Interviewer: A tyrosine, with its broad ring and hydrogen-bonding hydroxyl, sits in a helix of our target, a NUDIX hydrolase from Alphaproteobacteria. The binder is a nanobody, numbered sequentially along its chain.

The target sequence is MLNFSRIRQSGILPFRVQDGELWVLLVTSLETQRWIVPKGRLEPGLTARESAEYEAFEEAGVAGRLETASIGSYRYKKRPEKGGAWCLVRVFPMGVEREFDEYPHAGLRTRKWMPIAEAAKTVDDAELGELILKFGESRGESI

The starting nanobody is QVQLQESGGGLVQPGGSLRLSCAASGTLADMYLLGWYRQAPGKERELVASIFDSGTALYAESVEGRFTISRDNVKNTLYLQMNSLKPEDTAMYYCRDEQTSSWGQGTQVTVSS

Predicted structure:
């Protein structure tokens, strides 16, 4: 019954391979500066992938090759002052090809490239950390 | 910084067509993501269509199949072709450079029987 109250979101895991090492890009949330992936609510008329691509540019200033398959989903609960609803975020990997210095949320969010293991420890949501580790393992990372 | 100017709005009957233009002061080819938005009286401004520099276009469900966004880098102009217009398409239409968050002044589209 209460599971019908979940808010559905799309997210993107931007990644880069540099010198054989897998790096991912995280951003901070606007109000609490928590480390998250770029994400937002599904817009009417857009697919989850299209929403994620838009959010990648808006929130993190990145573009590239968005993969067709999601790596999974994670849950988090909004703070009580924001309604306290559960959100379900479906996450798509993006092989980053361009990184912009000017984009809508530049100066509002911090973005940071991290190795898989560091990124997994840095995110506040444990299920997101597990997704990041799973992504790394699927790409041959032993860290 | 980028200056945008819309034109091509007007009064049209239901089922009619209009083509909106957005002239840019900068080089359109260098702009990663451009969009058309609209605002009807008493409503919030909403995304109508977007086009990436690759030519990939995204459309709001309410206009898909009727509207076509395009860009002409030679004329340095963004377009919105609007076909099969309905009264609910009545709004002020704005173009936007998504990278700089620059807006045009808007052009009015009125669909009236």
């Amino acid at each position: 019954m209460l599971n019908f109250s979940r808010i559905r979101q799309s997210g993107i895991l931007p990644f880069r391979v540099q010198d054989g090492e897998l790096w991912v890009l995280l951003v901070t949330s606007l109000e609490t500066q928590r480390w998250i992936v770029p994400k937002g609510r599904l817009e009417p008329g857009l697919t989850a992938r299209e929403s994620a691509e838009y959010e990648a540019f808006e929130e993190a200033g990145v573009a590239g090759r968005l993969e067709t398959a999601s790596i999974g989903s994670y849950r988090y609960k909004k703070r009580p002052e924001k309604g306290g609803a559960w959100c379900l975020v479906r996450v798509f990997p993006m092989g980053v090809e361009r990184e912009f210095d000017e984009y809508p949320h530049a100066g509002l969010r911090t973005r940071k490239w991290m190795p898989i293991a560091e990124a997994a420890k840095t995110v506040d949501d444990a299920e997101l950390g597990e997704l990041i580790l799973k992504f790394g393992e699927s790409r041959g990372e032993s860290i | 910084q980028v200056q945008l100017q819309e034109s091509g709005g007007g009064l049209v009957q239901p089922g009619g067509s209009l083509r909106l233009s957005c002239a840019a002061s900068g080089t359109l080819a260098d702009m990663y993501l451009l969009g058309w938005y609209r605002q009807a009286p008493g409503k919030e401004r909403e995304l109508v269509a977007s086009i990436f520099d690759s030519g990939t276009a995204l459309y709001a469900e309410s206009v898909e199949g009727r509207f076509t966004i395009s860009r002409d880098n030679v004329k340095n102009t963004l377009y919105l072709q609007m076909n099969s217009l309905k009264p609910e398409d009545t709004a002020m239409y704005y173009c936007r450079d998504e990278q700089t968050s620059s807006w045009g002044q808007g052009t009015q589209v009125t669909v009236s029987s």

How much is known about this pair?

Designer: None of these binders has been made or assayed, so every structure and outcome is a prediction. The starting nanobody has no reliable placement on the target. Each design is compared with the parent sequence, meaning the best one so far.

Interviewer: What happens with the binder mutations Y32F and L33F in CDR1, plus L58I in CDR2?

Designer: The design underperforms in silico. It removes a hydroxyl, adds a ring and reshapes a leucine, but still finds no dependable pose, so contacts cannot explain the result.

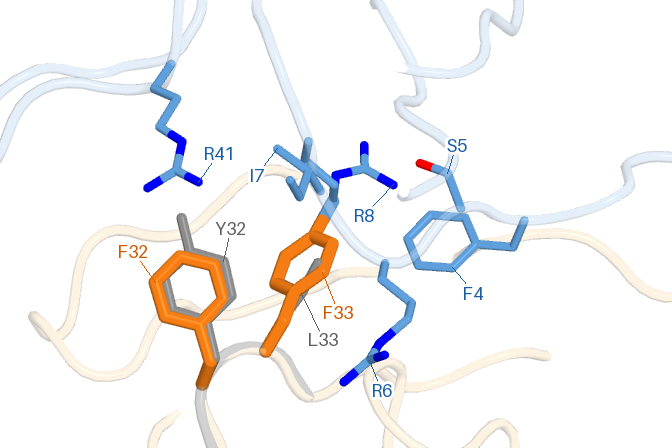
Overlay of Y32F and L33F near target Phe4, Arg6, Ile7 and Arg8, with old side chains gray, new ones orange and target residues blue. These views use one predicted model apiece and draw its polar contacts as dashes; the text counts only contacts that most of the models share.

Interviewer: And S50T in CDR2, with E98T and S101A in CDR3?

Designer: Predicted affinity falls. CDR3 gives up a negative charge and a serine hydroxyl, and the binding position remains uncertain.

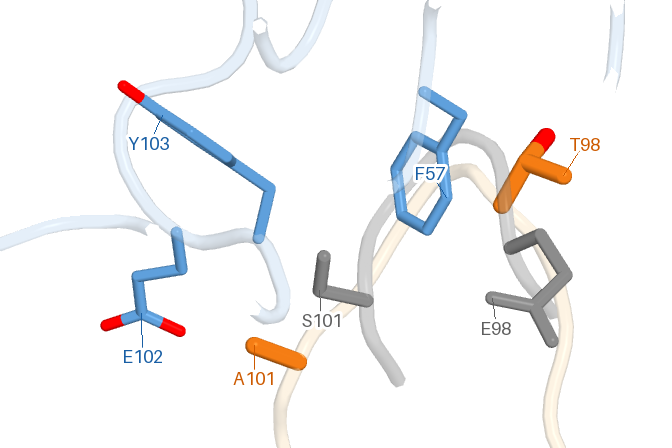
Overlay of E98T and S101A near target Phe57, Glu102 and Tyr103.

Interviewer: What about D53I in CDR2, with E98A?

Designer: The pair is predicted to be harmful. Trading two acids for nonpolar side chains produces no trustworthy interface.

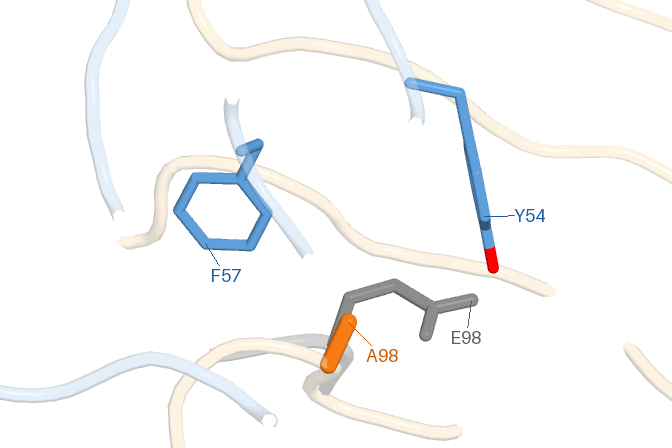
E98A beside target Tyr54 and Phe57.

Interviewer: How do Y32W and L33M fare?

Designer: The modelled interaction gets weaker. CDR1 gains a larger ring and a more flexible neighbor, yet the nanobody stays unsettled.

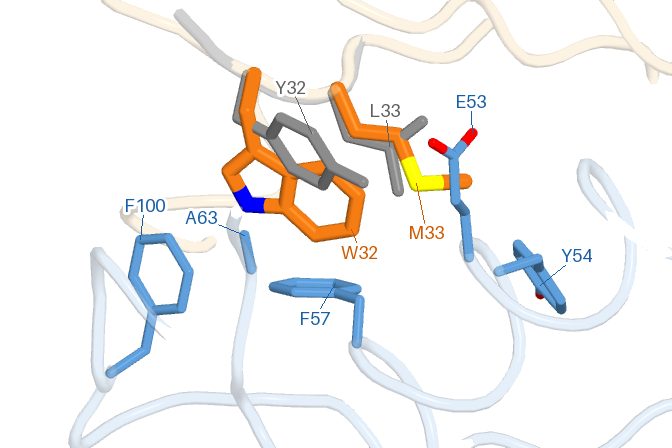
Overlay of Y32W and L33M near target Tyr54, Phe57, Ala63 and Phe100.

Interviewer: Suppose we take L33I and L58T.

Designer: They are predicted to be deleterious. Both leucines become side chains that branch close to the backbone, with no reliable contacts to interpret.

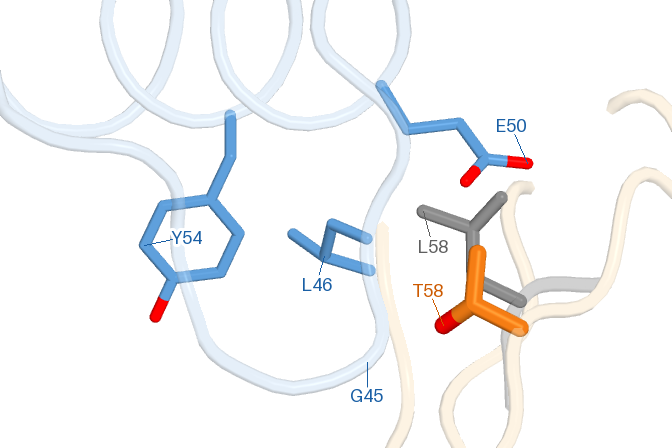
L58T beside target Leu46, Glu50 and Tyr54.

Interviewer: And Y32W with S50L and Y59S, the latter two in CDR2?

Designer: This underperforms in silico. Bulk is added at binder positions 32 and 50 and removed at 59, but no clear pose emerges.

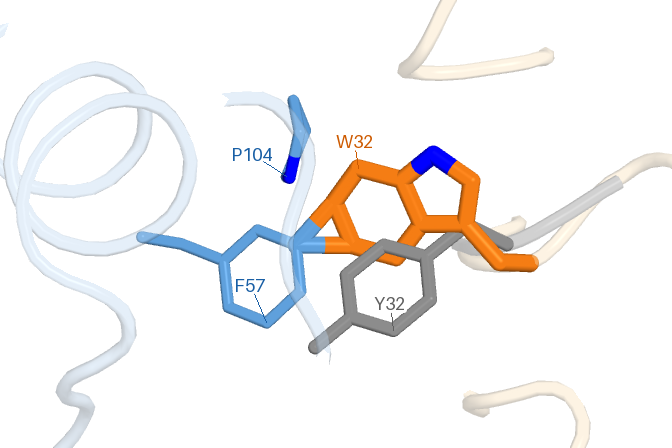
Overlay of Y32W near target Phe57 and Pro104.

Interviewer: What do L33I and D53E do?

Designer: Predicted affinity drops. These conservative mutations preserve hydrophobicity and charge, and leave the placement unresolved. The starting nanobody remains the parent sequence.

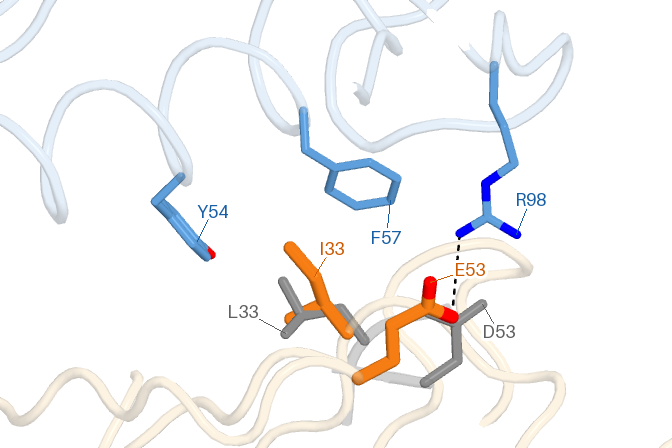
L33I and D53E beside target Tyr54, Phe57 and Arg98.

Interviewer: How about S50N and L58K, both in CDR2?

Designer: Predicted affinity rises sharply, and this becomes the parent sequence. There is now a well-defined pose. Binder Asn50 hydrogen-bonds to the target's helical Tyr54 and rests against it. Binder Lys58 forms a salt bridge with target Glu43, lies along Leu46 and Tyr54, and makes a backbone hydrogen bond to that tyrosine. Lysine plausibly fits because its hydrocarbon stem can pack like leucine while its tip meets an acid. The mutations arrive together, so they share the credit.

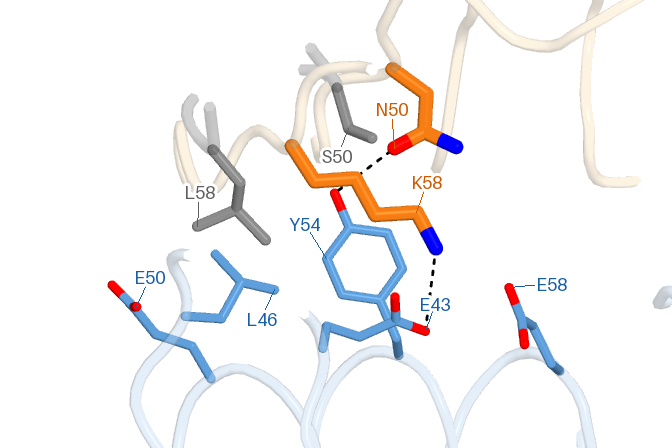
L58K and S50N beside target Glu43, Leu46 and Tyr54.

Interviewer: What comes of E98N and Q99E in CDR3?

Designer: They are predicted to be very harmful, and the pose becomes unreliable. In the parent sequence, binder Glu98 grazes target Phe57 and Pro104, while Gln99 rests on target Phe57, Phe100 and Glu102. An acid at 99 may be repelled by Glu102, though either mutation could be responsible.

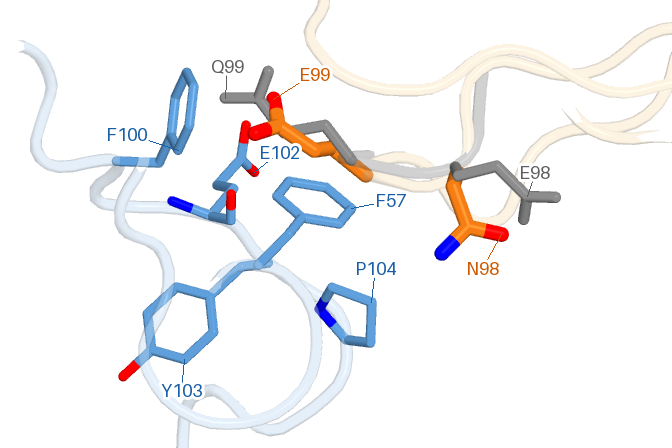
Overlay of Q99E and E98N near target Phe57, Phe100, Glu102 and Pro104.

Interviewer: And D53L with K58D?

Designer: The modelled interaction gets far weaker, with no dependable pose left. Binder Asp53 pairs with Arg98 on a target strand, a salt bridge leucine cannot make. Aspartate at 58 would offer target Glu43 a like charge and lacks lysine's long stem. Losing both charge pairs is a likely explanation.

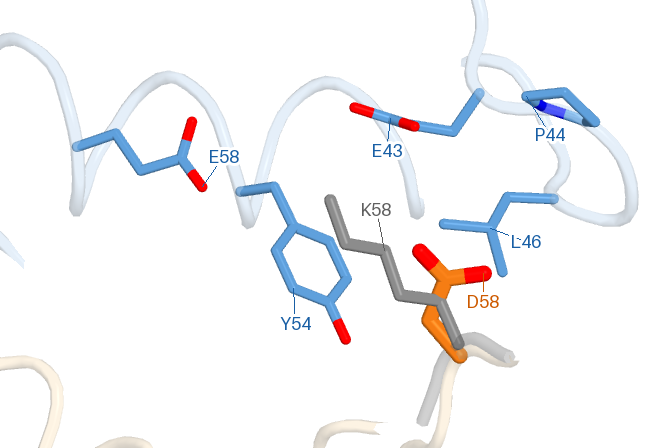
Overlay of K58D near target Glu43, Leu46 and Tyr54.

Interviewer: What about A29K in CDR1, with Q99N?

Designer: This design outperforms in silico and becomes the parent sequence. Where Ala29 only brushes target Arg98, Lys29 forms a salt bridge with target Asp101. Binder Asn99 keeps glutamine's contact with Phe57 but trades packing on Phe100 and Glu102 for hydrogen bonds, to the backbone of target Glu102 and main chain to main chain with Tyr103. The shorter amide may suit that target loop better. Binder Asp30 also settles on Phe100, while binder Ser54 and Thr56 lose hydrogen bonds to target Glu53, and Thr56 leaves target Glu50.

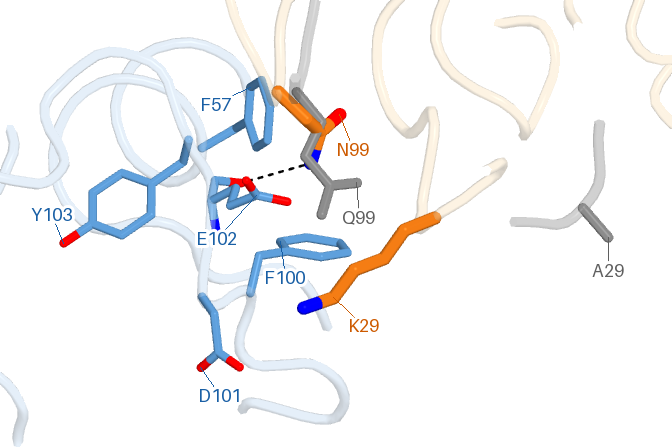
Q99N and A29K beside target Phe57, Asp101, Glu102 and Tyr103.

Interviewer: How do L28I, A57T and E98H, one in each CDR, compare?

Designer: Predicted affinity declines. Binder position 28 has no lasting contact either way, and Thr57 loses alanine's faint touch on target Tyr54. His98 packs against target Phe57, which glutamate only skims, and binder Asn99 gains packing on Glu102. However, binder Asn50 loses both its hydrogen bond and its packing with Tyr54, which may outweigh those gains.

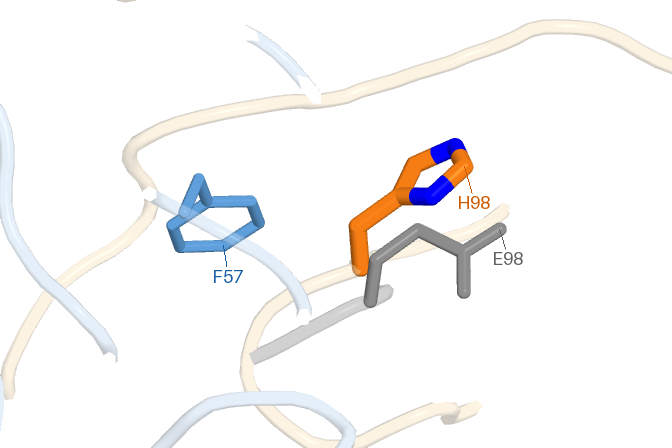
E98H beside target Phe57.

Interviewer: And Y32F, N50A and, in CDR3, T100I?

Designer: Together they are predicted to be strongly deleterious, and the placement turns uncertain. In the parent sequence, binder Tyr32 nestles among target Phe57, Ala63, Arg98 and Phe100, and binder Thr100 leans on Glu102. Phenylalanine keeps the ring, but isoleucine would put a nonpolar group beside an acid, and alanine cannot reproduce Asn50's hydrogen bond to Tyr54. That bond is a reasonable suspect, though it is not isolated here.

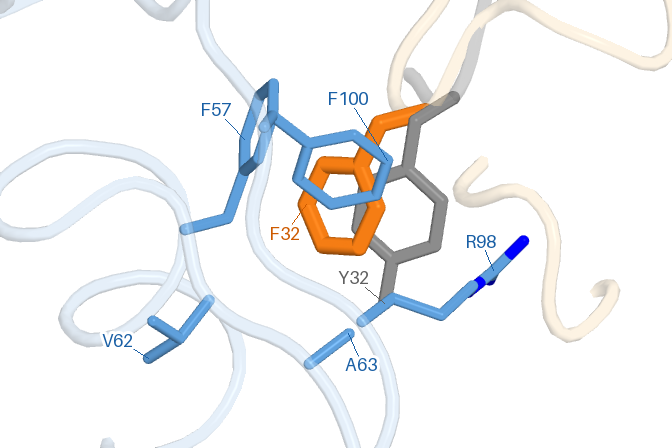
Overlay of Y32F near target Phe57, Ala63, Arg98 and Phe100.

Interviewer: What happens with D30S, T56S and T100S, again one per CDR?

Designer: The modelled interaction gets stronger, and all three are carried into the parent sequence. Binder Ser30 retains aspartate's contact with target Phe100. Ser56 gives up a marginal touch on Tyr54, and Ser100 eases away from Glu102. Meanwhile binder Glu98 packs on target Phe57, and Asn99 on Glu102. Smaller side chains may let CDR3 seat more closely, and removing Asp30's charge may help near an acidic target loop.

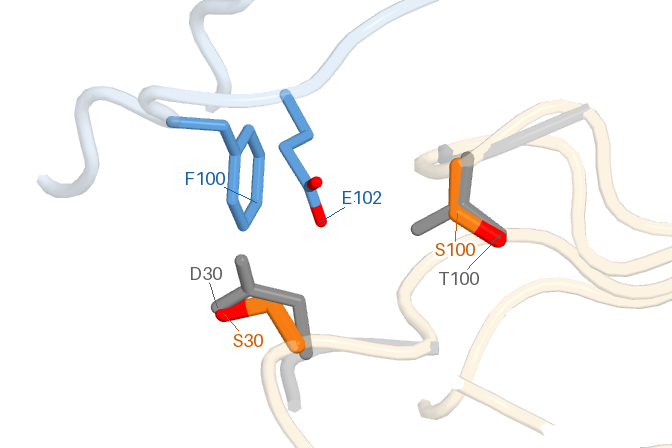
D30S and T100S beside target Phe100 and Glu102.

Interviewer: What about N50S with K58F?

Designer: Predicted affinity falls steeply. Binder Ser50 makes no sustained contact, apparently too short to hold target Tyr54. Phe58 still meets Leu46 but loses lysine's contact with Tyr54 and the Glu43 salt bridge. New contacts to target Glu53, a hydrogen bond from binder Tyr32 and packing from Phe52, do not appear to compensate.

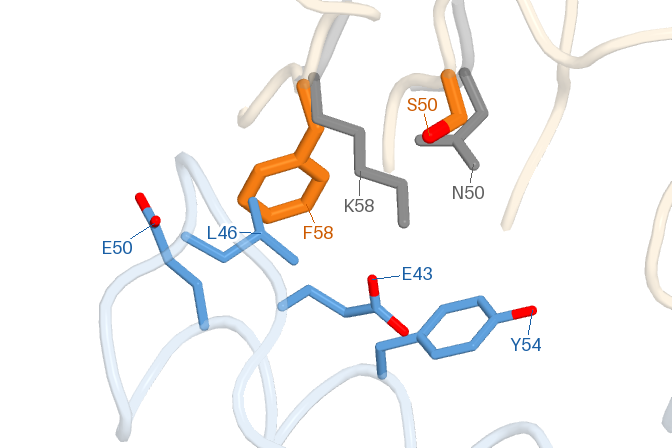
K58F and N50S beside target Glu43, Leu46 and Tyr54.

Interviewer: And S30M with L33V in CDR1?

Designer: The design underperforms badly in silico and has no reliable pose. Binder Leu33 spans target Tyr54 and Phe57, and valine may be too short to reach both rings. Methionine might also crowd the spot where Ser30 meets target Phe100.

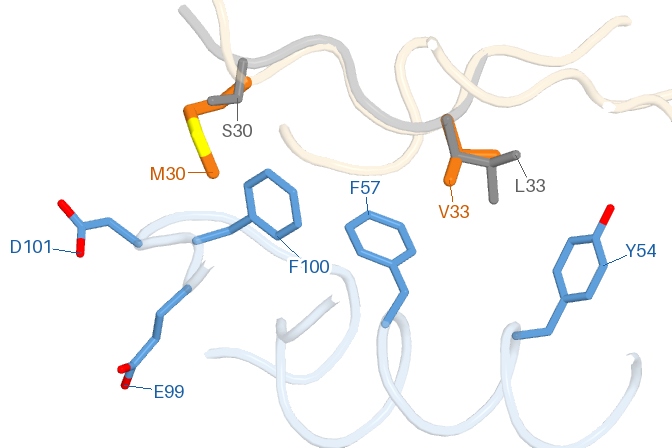
Overlay of L33V and S30M near target Tyr54, Phe57 and Phe100.

Interviewer: How do F52L in CDR2 and E98V and S100Y in CDR3 fare?

Designer: The modelled interaction weakens greatly. Binder Leu52 keeps phenylalanine's contact with target Tyr54 and adds Glu53. Val98 rests on target Pro104 instead of Phe57, and Tyr100 presses on Glu102, which serine hardly touches. Binder Asn50 and Ser56 gain backbone hydrogen bonds to Tyr54, and Lys58 gains packing on Glu43. But Asn50 loses its original bond and packing with Tyr54, and Asn99 loses its main-chain bond to Tyr103. Those anchors seem to matter more than the added contacts.

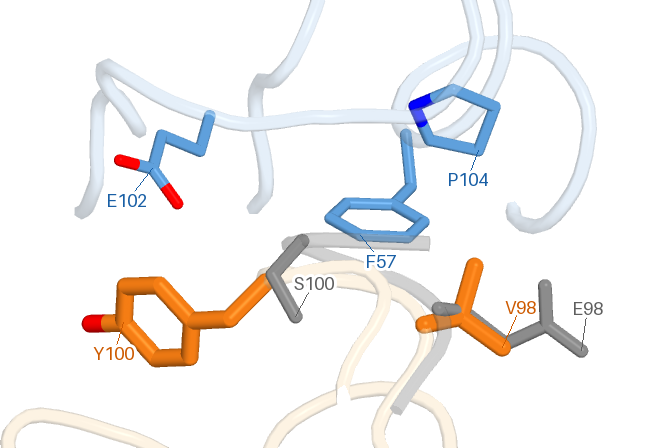
E98V and S100Y beside target Phe57, Glu102 and Pro104.

Interviewer: Which design is best overall?

Designer: The one combining A29K, D30S, S50N, T56S, L58K, Q99N and T100S. It far outperforms the start in silico and has a confidently predicted interface, although Lys29's salt bridge is not among its final contacts.

Its sequence is QVQLQESGGGLVQPGGSLRLSCAASGTLKSMYLLGWYRQAPGKERELVANIFDSGSAKYAESVEGRFTISRDNVKNTLYLQMNSLKPEDTAMYYCRDENSSSWGQGTQVTVSS

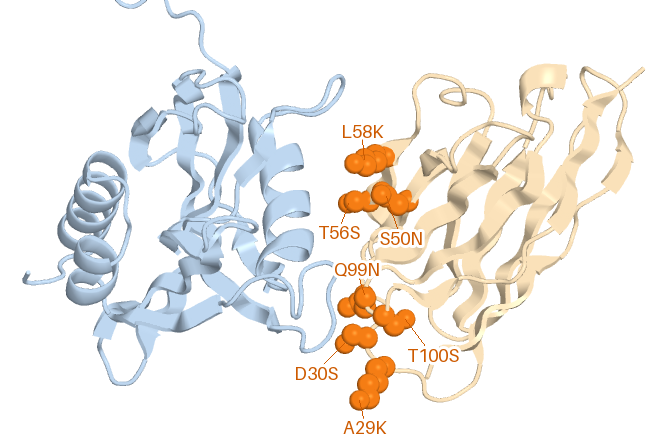
The final complex, with the target pale blue, the binder pale orange and side chains that differ from the start as orange spheres.

Interviewer: So what does this target want from a binder?

Designer: The predictions favor covering its helical Tyr54 and Phe57. Binder Asn50 supplies a hydrogen-bonding amide and Phe52 a ring against Tyr54, Leu33 spans both aromatics, and Glu98 leans on Phe57. Binder Tyr32 provides a ring among target Phe57, Ala63, Arg98 and Phe100. Around this core, they favor complementary charges, with binder Lys58 facing target Glu43 and binder Asp53 facing target Arg98. The target loop at Glu102 and Tyr103 suits a short, neutral amide at binder position 99, with small serines at 30 and 100.

Since every design changes several residues, the cautions are inferences. The predictions argue against acids at binder positions 58 or 99, bulk at 30 or 100, shortening Leu33, and anything that loosens Asn50's hold on target Tyr54.